# Antibody swaps against a DUF2794 domain-containing protein

Target, a DUF2794 domain-containing protein from Alphaproteobacteria: MSHMNVTRKQTKAFYFSRAELSVILSAYATRVANSDWRDYALDHIANCAIFSIFRHTHEQPLFTIEKHRQKGKDKALFMLRDRQKILFKGTKLSDLISYLHRLPRLVK

Starting Fv, numbered sequentially along its heavy (HC) and light (LC) chains: VH: EVKLVESGGGLVQPGGSLKLSCAASGITLSNHYMSWVRQTPEKRLEWVAYISWDGDITYYPDTVKGRFTISRDNAKNSLYLQMSSLRSEDTAMYYCARIGFSLSRSSRSNVWGAGTTVTVSS VL: DIQMTQSPSSLSASLGGKVTITCKASQDIGDILAWYQHKPGKGPRLLIQYASTLAPDIPSRFTGSGSGRDYSFSISNLEPEDIAIYYCLQYAGDLTFGGGTQLEIK

A model of the two together, with the target as the first chain:
Amino acid sequence: MSHMNVTRKQTKAFYFSRAELSVILSAYATRVANSDWRDYALDHIANCAIFSIFRHTHEQPLFTIEKHRQKGKDKALFMLRDRQKILFKGTKLSDLISYLHRLPRLVK
Amino acid sequence: EVKLVESGGGLVQPGGSLKLSCAASGITLSNHYMSWVRQTPEKRLEWVAYISWDGDITYYPDTVKGRFTISRDNAKNSLYLQMSSLRSEDTAMYYCARIGFSLSRSSRSNVWGAGTTVTVSS
Amino acid sequence: DIQMTQSPSSLSASLGGKVTITCKASQDIGDILAWYQHKPGKGPRLLIQYASTLAPDIPSRFTGSGSGRDYSFSISNLEPEDIAIYYCLQYAGDLTFGGGTQLEIK
Repeated sequence: MSHMNVTRKQTKAFYFSRAELSVILSAYATRVANSDWRDYALDHIANCAIFSIFRHTHEQPLFTIEKHRQKGKDKALFMLRDRQKILFKGTKLSDLISYLHRLPRLVK
Repeated sequence: EVKLVESGGGLVQPGGSLKLSCAASGITLSNHYMSWVRQTPEKRLEWVAYISWDGDITYYPDTVKGRFTISRDNAKNSLYLQMSSLRSEDTAMYYCARIGFSLSRSSRSNVWGAGTTVTVSS
Repeated sequence: DIQMTQSPSSLSASLGGKVTITCKASQDIGDILAWYQHKPGKGPRLLIQYASTLAPDIPSRFTGSGSGRDYSFSISNLEPEDIAIYYCLQYAGDLTFGGGTQLEIK
């Protein structure tokens, strides 16, 4: 009998929770008033939810906030990316948001 | 234009191995999460592998875990599926896919190749 | 795994008519559900995402509805080009597809 049989039965649906999305949208709204952030998109793929932040919708995103399911772990992995690299990885969305607020002025 | 082209399918005996390739054009794969999905002879679609854009995170269903390995070579803009210990139930059309869904006017394509056939039989 | 139960497995209908296909999830999937069309020799084509949102360039005669665990997909004004296999897909967890529905048009 496989040792995995006990854990497979309650793979929960995986997406930004209402609380998580509220925190993300609040941070977005605060910055949209004072920055070049003009639009957003919410994307979903298997085991990954992605919140994309745009200056212009015809361009690639300035940032993505990503929630990833981690195999064999209870906690999701949150990542912040810009157009070039991963800026933050961690298991707490609040830490990612704090990092995002501390970024120097994000000029073009 | 975004295009995904699978190759490497063929006839193989049970217990054998095969490596599928997916070449992308019109898209830089390193920005995207990628999947392999198969269609069985019974016309069921089954997901078989998922890989994050940087390759750090992979997932497999129990039916192929330990036998299939998804990988990517971002420098070659290519995705791979290494299959080993093949069984007759692995007979299928294998698709390389970017499976993403967006709620905004921003374009995020949902793109599939045309597939490559793998037949596992004695 | 989140199981998707799709019905019916096959359907026959007249040109210009309407058909409805259903999918039931084993748990609430929060509208994280897509509908695909699949024809031989091609990859699956996305029709509907997030349960009810048309994918780009898809005609409005394709519709999706439902919530929680119970979802429906309809095609109105059936055309010969609609002969295909249709699948629901939940993407709230590891991807799982419904069993498929073969549509025939008479």

All structures and binding outcomes here were predicted by computation, and none was measured.

## Trial 1: HC T to E at position 28, LC G to F at position 93

HC T28 had no steady target contact, and LC G93 grazed target A46. With both swapped, computed binding went down. The complex could not be modelled reliably, so neither swap could be singled out.

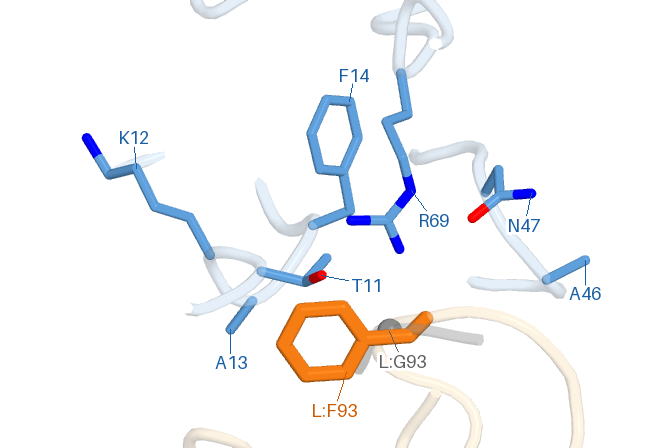
LC G to F at position 93 with target A13 and A46, showing the old side chain in gray, the new in orange and the target in blue. The close-ups each come from a single predicted structure, whose polar contacts are dashed; the description keeps to bonds found in a majority of the models.

## Trial 2: HC Y to H at position 33

HC Y33 lay against target I45 and I50. Predicted affinity increased, making this the baseline. Histidine kept I50 and traded I45 for D43, so a smaller polar ring may have suited that acidic neighbor.

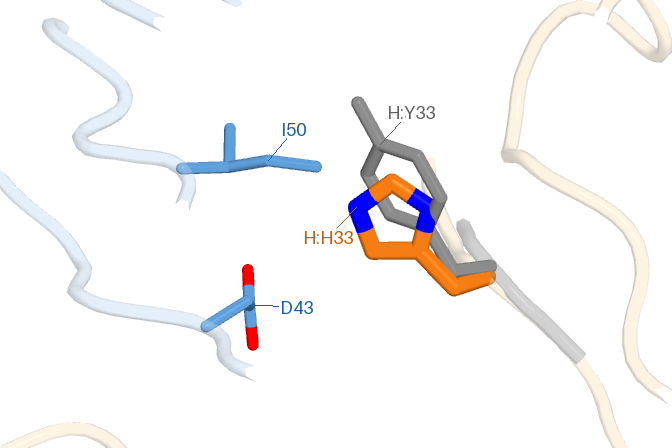
HC Y to H at position 33 with target D43 and I50, the old binder overlaid on the new pose.

## Trial 3: LC G to E at position 93

LC G93 brushed target H44 and A46. The predicted effect was strongly negative, and no dependable pose emerged. Possibly this CDR-L3 position had little room for a side chain.

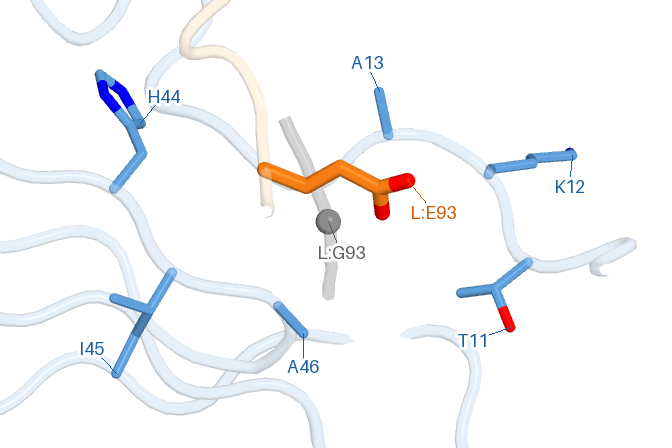
LC G to E at position 93 with target H44, I45 and A46.

## Trial 4: HC N to S at position 31, LC A to P at position 92

HC N31 rested on target Q60. LC A92 touched target A13 and Y15 and made a backbone hydrogen bond with F14. Computed binding went up sharply, and both swaps entered the baseline.

Serine hydrogen-bonded to the target backbone at T57, H58 and E59. Proline, which has no backbone NH, lost the F14 bond but kept A13 and Y15. LC G93 gained a backbone bond with target A46, and HC F101 replaced LC Y50 against target L42. A close-fitting hydroxyl, a stiffer CDR-L3, or both could have helped.

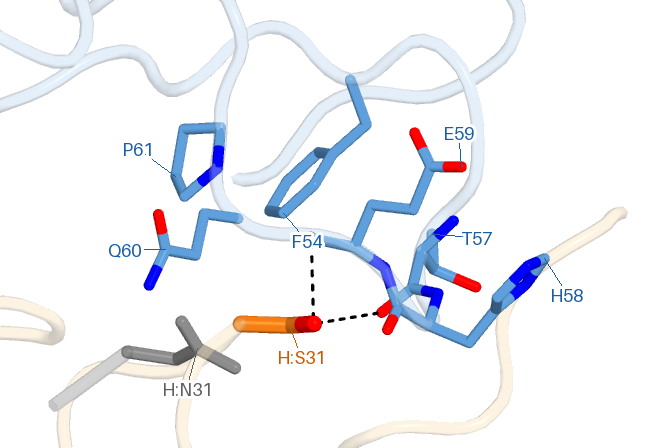
HC N to S at position 31 with target T57 through Q60.

## Trial 5: HC D to E at position 54, HC R to E at position 98

HC D54 formed a salt bridge with target R81, while HC R98 skimmed target A41. Predicted affinity decreased. HC E54 kept the bridge, and HC E98 had no steady contact. Reversing a charge at the base of CDR-H3 may have unsettled the loop, though that swap was not tested alone.

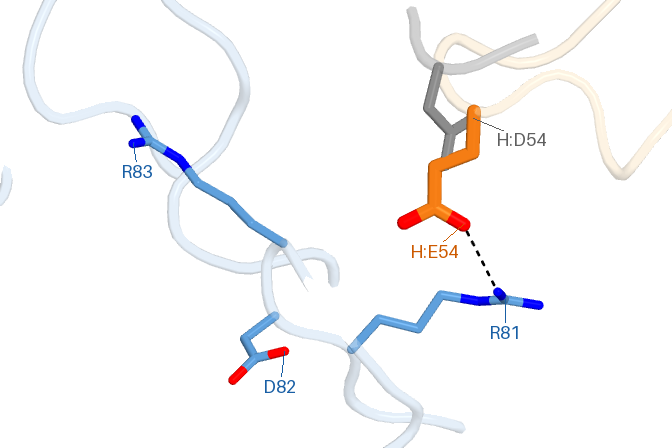
HC D to E at position 54 with target R81, D82 and R83.

## Trial 6: LC Y to V at position 91

LC Y91 made only light contact with target H44 and I45. Computed binding went down steeply. Yet valine packed against H44, and HC T28 and S102 gained hydrogen bonds to the target backbone. The contacts did not explain the loss, but tyrosine may have supported the surrounding loops.

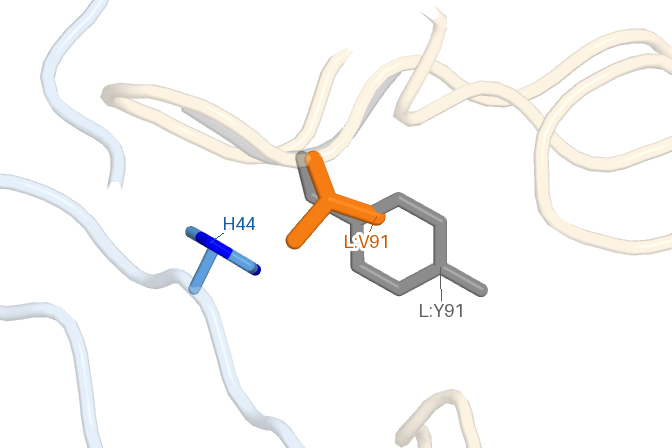
LC Y to V at position 91 with target H44.

## Trial 7: HC W to Y at position 53, LC D to N at position 31

HC W53 covered target Q60, P61 and R83, and LC D31 formed a salt bridge with target R18. The pair had a negative predicted effect. The smaller ring lost R83, and neutral asparagine only grazed R18. Either loss could have been responsible.

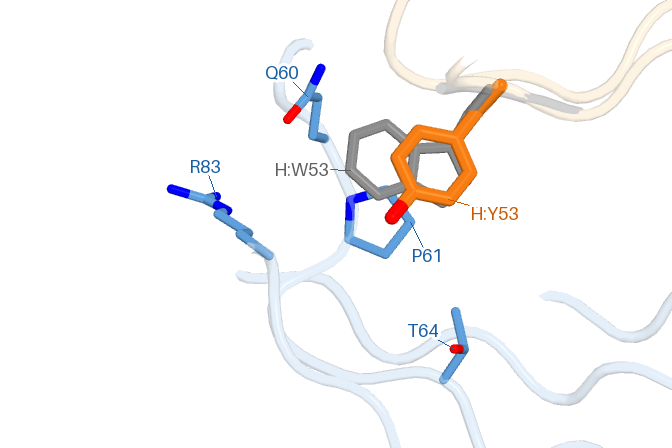
HC W to Y at position 53 with target Q60, P61 and R83.

## Trial 8: LC G to F at position 93

In this baseline, LC G93 shared a backbone hydrogen bond with target A46. Predicted affinity decreased. Phenylalanine gave up that bond and lay across target T11, K12 and A13. LC P92 gained a backbone bond with target F14, but LC Q27 lost its bonds to T11 and A13 and its packing against K12. The ring apparently displaced a useful neighbor.

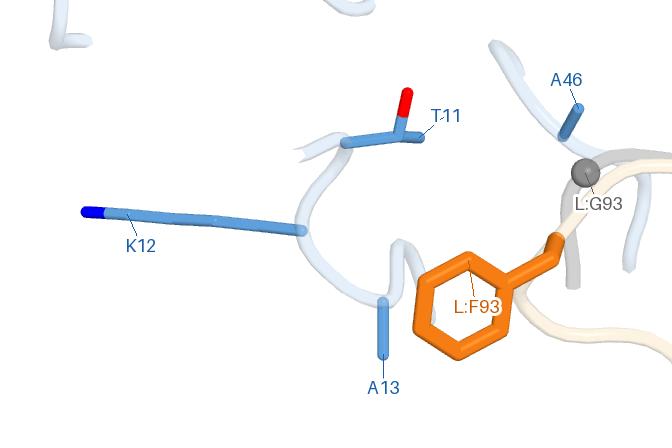
LC G to F at position 93 with target T11, K12, A13 and A46.

## Trial 9: HC S to K at position 106, LC Y to W at position 91

HC S106 lightly touched target D39, as LC Y91 did target H44 and I45. The predicted effect was large and negative. Lysine formed no salt bridge with D39. Tryptophan packed against H44, while HC W47 lost target I45. Together with the valine result, this suggested a specific need for tyrosine, although lysine may have contributed.

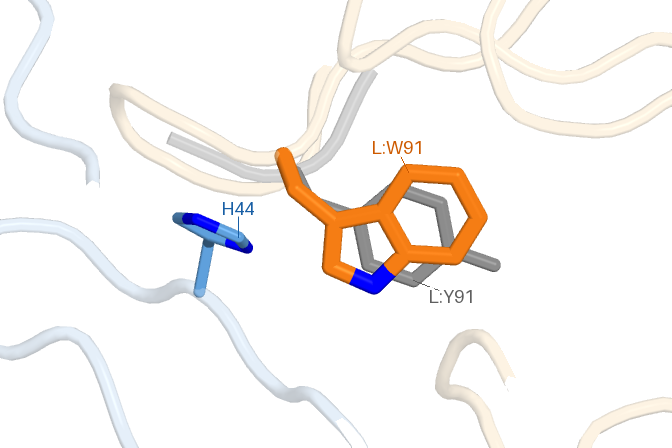
LC Y to W at position 91 with target H44.

## Trial 10: HC F to L at position 101

HC F101, in CDR-H3, met target L42 through both packing and a backbone hydrogen bond. Computed binding went down. Leucine kept the bond but lost the packing, and a new bond from HC S104 to target Y40 did not compensate. The broader ring probably covered hydrophobic L42 better.

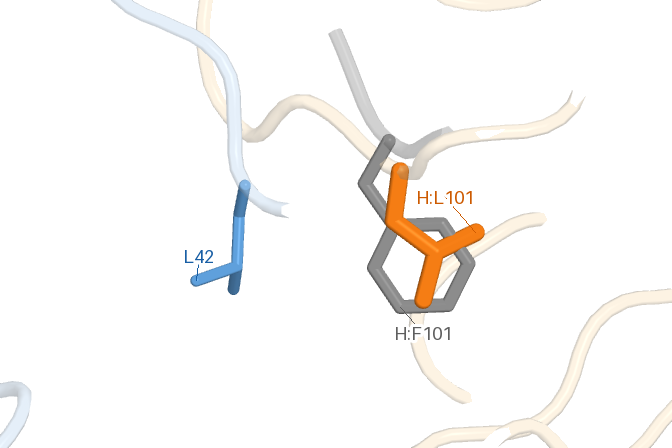
HC F to L at position 101 with target L42.

## Trial 11: LC I to L at position 29

LC I29 sat just within reach of target A13 and Y15. Predicted affinity decreased greatly. Leucine grazed only Y15, and LC Q27 stopped packing against A13. Such small changes hardly explained the drop, though isoleucine's branching may have held CDR-L1 in shape.

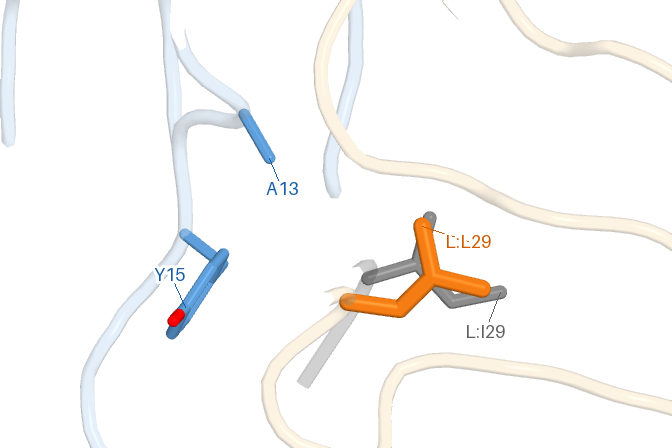
LC I to L at position 29 with target A13 and Y15.

## Trial 12: HC S to D at position 30

HC S30 brushed target Q60 and P61. Computed binding stayed about level, and the baseline was kept. Aspartate packed against Q60, but HC S31 lost its bonds to the backbone of target H58 and E59. Gain and loss may have cancelled.

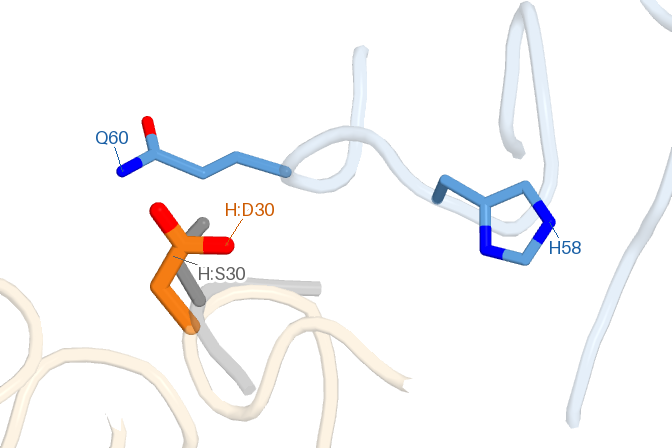
HC S to D at position 30 with target H58 and Q60.

## Trial 13: HC S to R at position 104

HC S104 hydrogen-bonded to target D39 and rested against Y40. Computed binding went down by a wide margin. Arginine kept Y40 but bonded to target Y28 instead of D39, while HC R108 picked up target F54. Despite its complementary charge, arginine was probably too long to pair with D39.

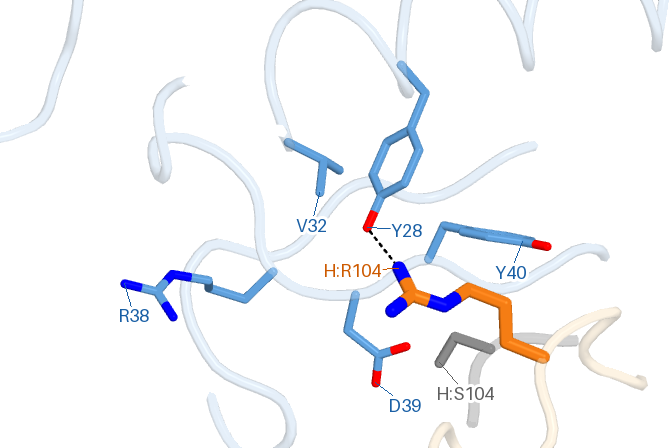
HC S to R at position 104 with target Y28, D39 and Y40.

## Trial 14: HC S to Y at position 107, LC G to N at position 30

HC S107 had no lasting target contact, and LC G30 skimmed target Y15. The predicted effect was negative. Tyrosine packed against target A41 and T57 and bonded to D39 through its own backbone. Asparagine packed against Y15 and bonded to target R18. LC Y50 lost target L21, but the mostly added contacts left the decline unexplained.

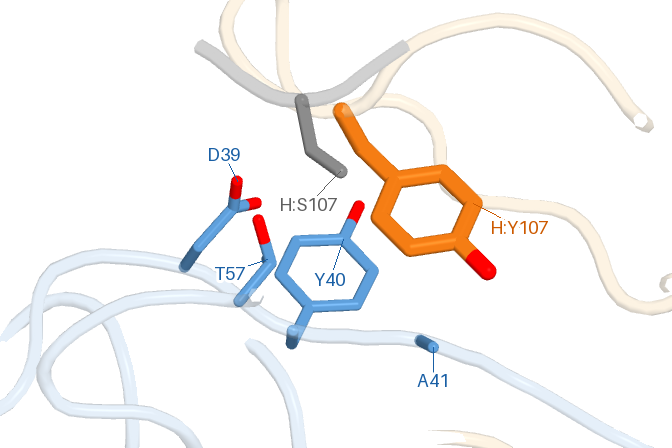
HC S to Y at position 107 with target D39, A41 and T57.

## Trial 15: HC H to Y at position 33, HC I to Y at position 57

HC H33 lay against target D43 and hydrogen-bonded to S52, while HC I57 grazed target I50. Predicted affinity increased, and both swaps joined the baseline.

The restored HC Y33 packed against D43 and I50, and HC Y57 hydrogen-bonded to target R81, which isoleucine's side chain could not do. HC Y50 gained a bond to D43, and HC S31 gained target F54 while losing its H58 bond. Since histidine had earlier beaten tyrosine at position 33, the gain may have come from HC Y57 or from the changed surroundings.

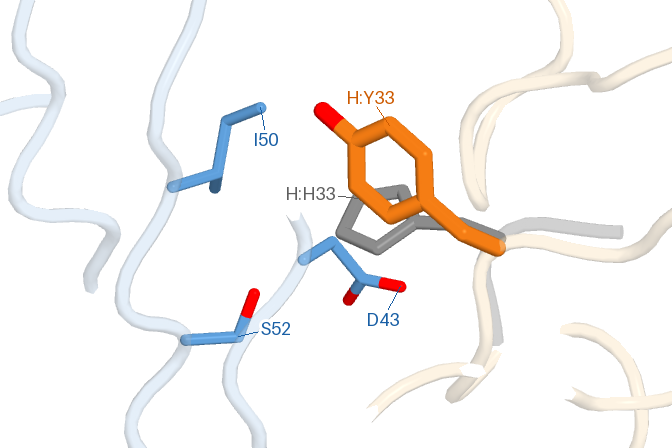
HC H to Y at position 33 with target D43, I50 and S52.

## Trial 16: LC I to L at position 32

LC I32 packed against target Y15 and H44. The swap had a strongly negative predicted effect and left no trustworthy pose. Because the two residues are isomers, shape probably mattered more than hydrophobicity.

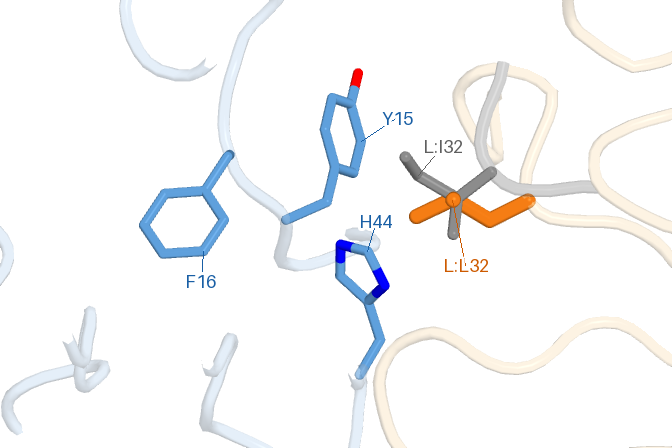
LC I to L at position 32 with target Y15, F16 and H44.

## Trial 17: LC A to G at position 51, LC G to F at position 93

LC A51 made no steady target contact, and LC G93 held its backbone bond with target A46. Predicted affinity decreased sharply. LC G51 stayed off the target, while phenylalanine again moved onto target T11, K12 and A13.

HC D54 and D56 gained salt bridges with target R81, as did HC R98 with target D43. However, packing was lost between HC Y59 and target A46, HC F101 and target L42, and LC I2 and target A13. Crowding at LC position 93 was a likely factor, perhaps compounded by a looser CDR-L2.

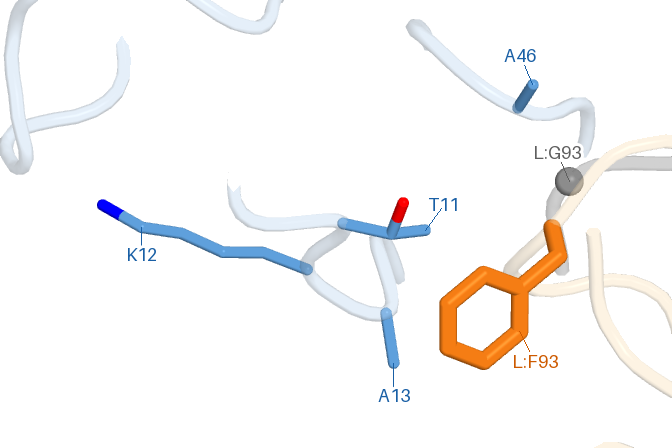
LC G to F at position 93 with target T11, K12, A13 and A46.

## The overall best design

The design from trial 15 finished best: VH: EVKLVESGGGLVQPGGSLKLSCAASGITLSSHYMSWVRQTPEKRLEWVAYISWDGDYTYYPDTVKGRFTISRDNAKNSLYLQMSSLRSEDTAMYYCARIGFSLSRSSRSNVWGAGTTVTVSS VL: DIQMTQSPSSLSASLGGKVTITCKASQDIGDILAWYQHKPGKGPRLLIQYASTLAPDIPSRFTGSGSGRDYSFSISNLEPEDIAIYYCLQYPGDLTFGGGTQLEIK

It differed from the start by HC N to S at position 31, HC I to Y at position 57 and LC A to P at position 92. Its computed binding was far higher, and its interface was modelled with confidence.

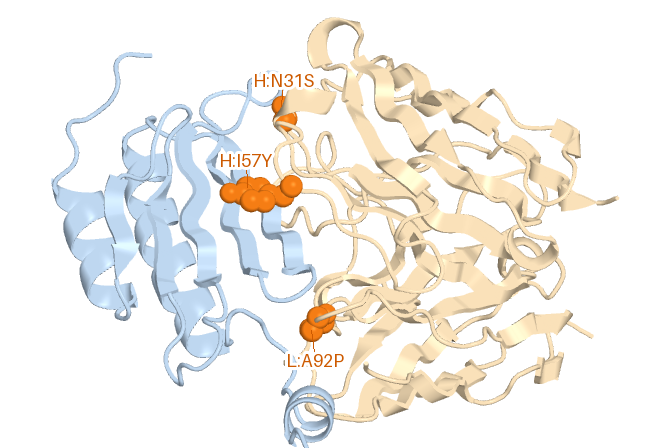
The final complex, with the target pale blue, the binder pale orange and changed side chains as orange spheres.

## What this target wants

Along target D39 to A46, the predictions favored aromatic packing and short polar contacts. HC F101 covered L42, HC S104 bonded to D39, and HC W47, Y50 and Y59 surrounded I45. Either histidine or tyrosine served at HC position 33 beside target D43, depending on context.

Around target T11 to R18, they favored keeping LC I29 and I32, with LC Q27 bonding to the target backbone. Nearby, LC position 91 preferred tyrosine and position 93 glycine.

With less certainty, because these were swapped in pairs, they favored HC S31 by the target T57 loop, HC W53 over target P61, HC Y57 at target R81, LC D31 at target R18 and LC P92 against target A13 and Y15.

The predictions argued against bulk or charge at LC position 93, arginine at HC position 104, and leucine in place of the two CDR-L1 isoleucines or HC F101. Extra contacts often came with lower computed binding, so preserving the existing fit appeared to matter more than adding to it.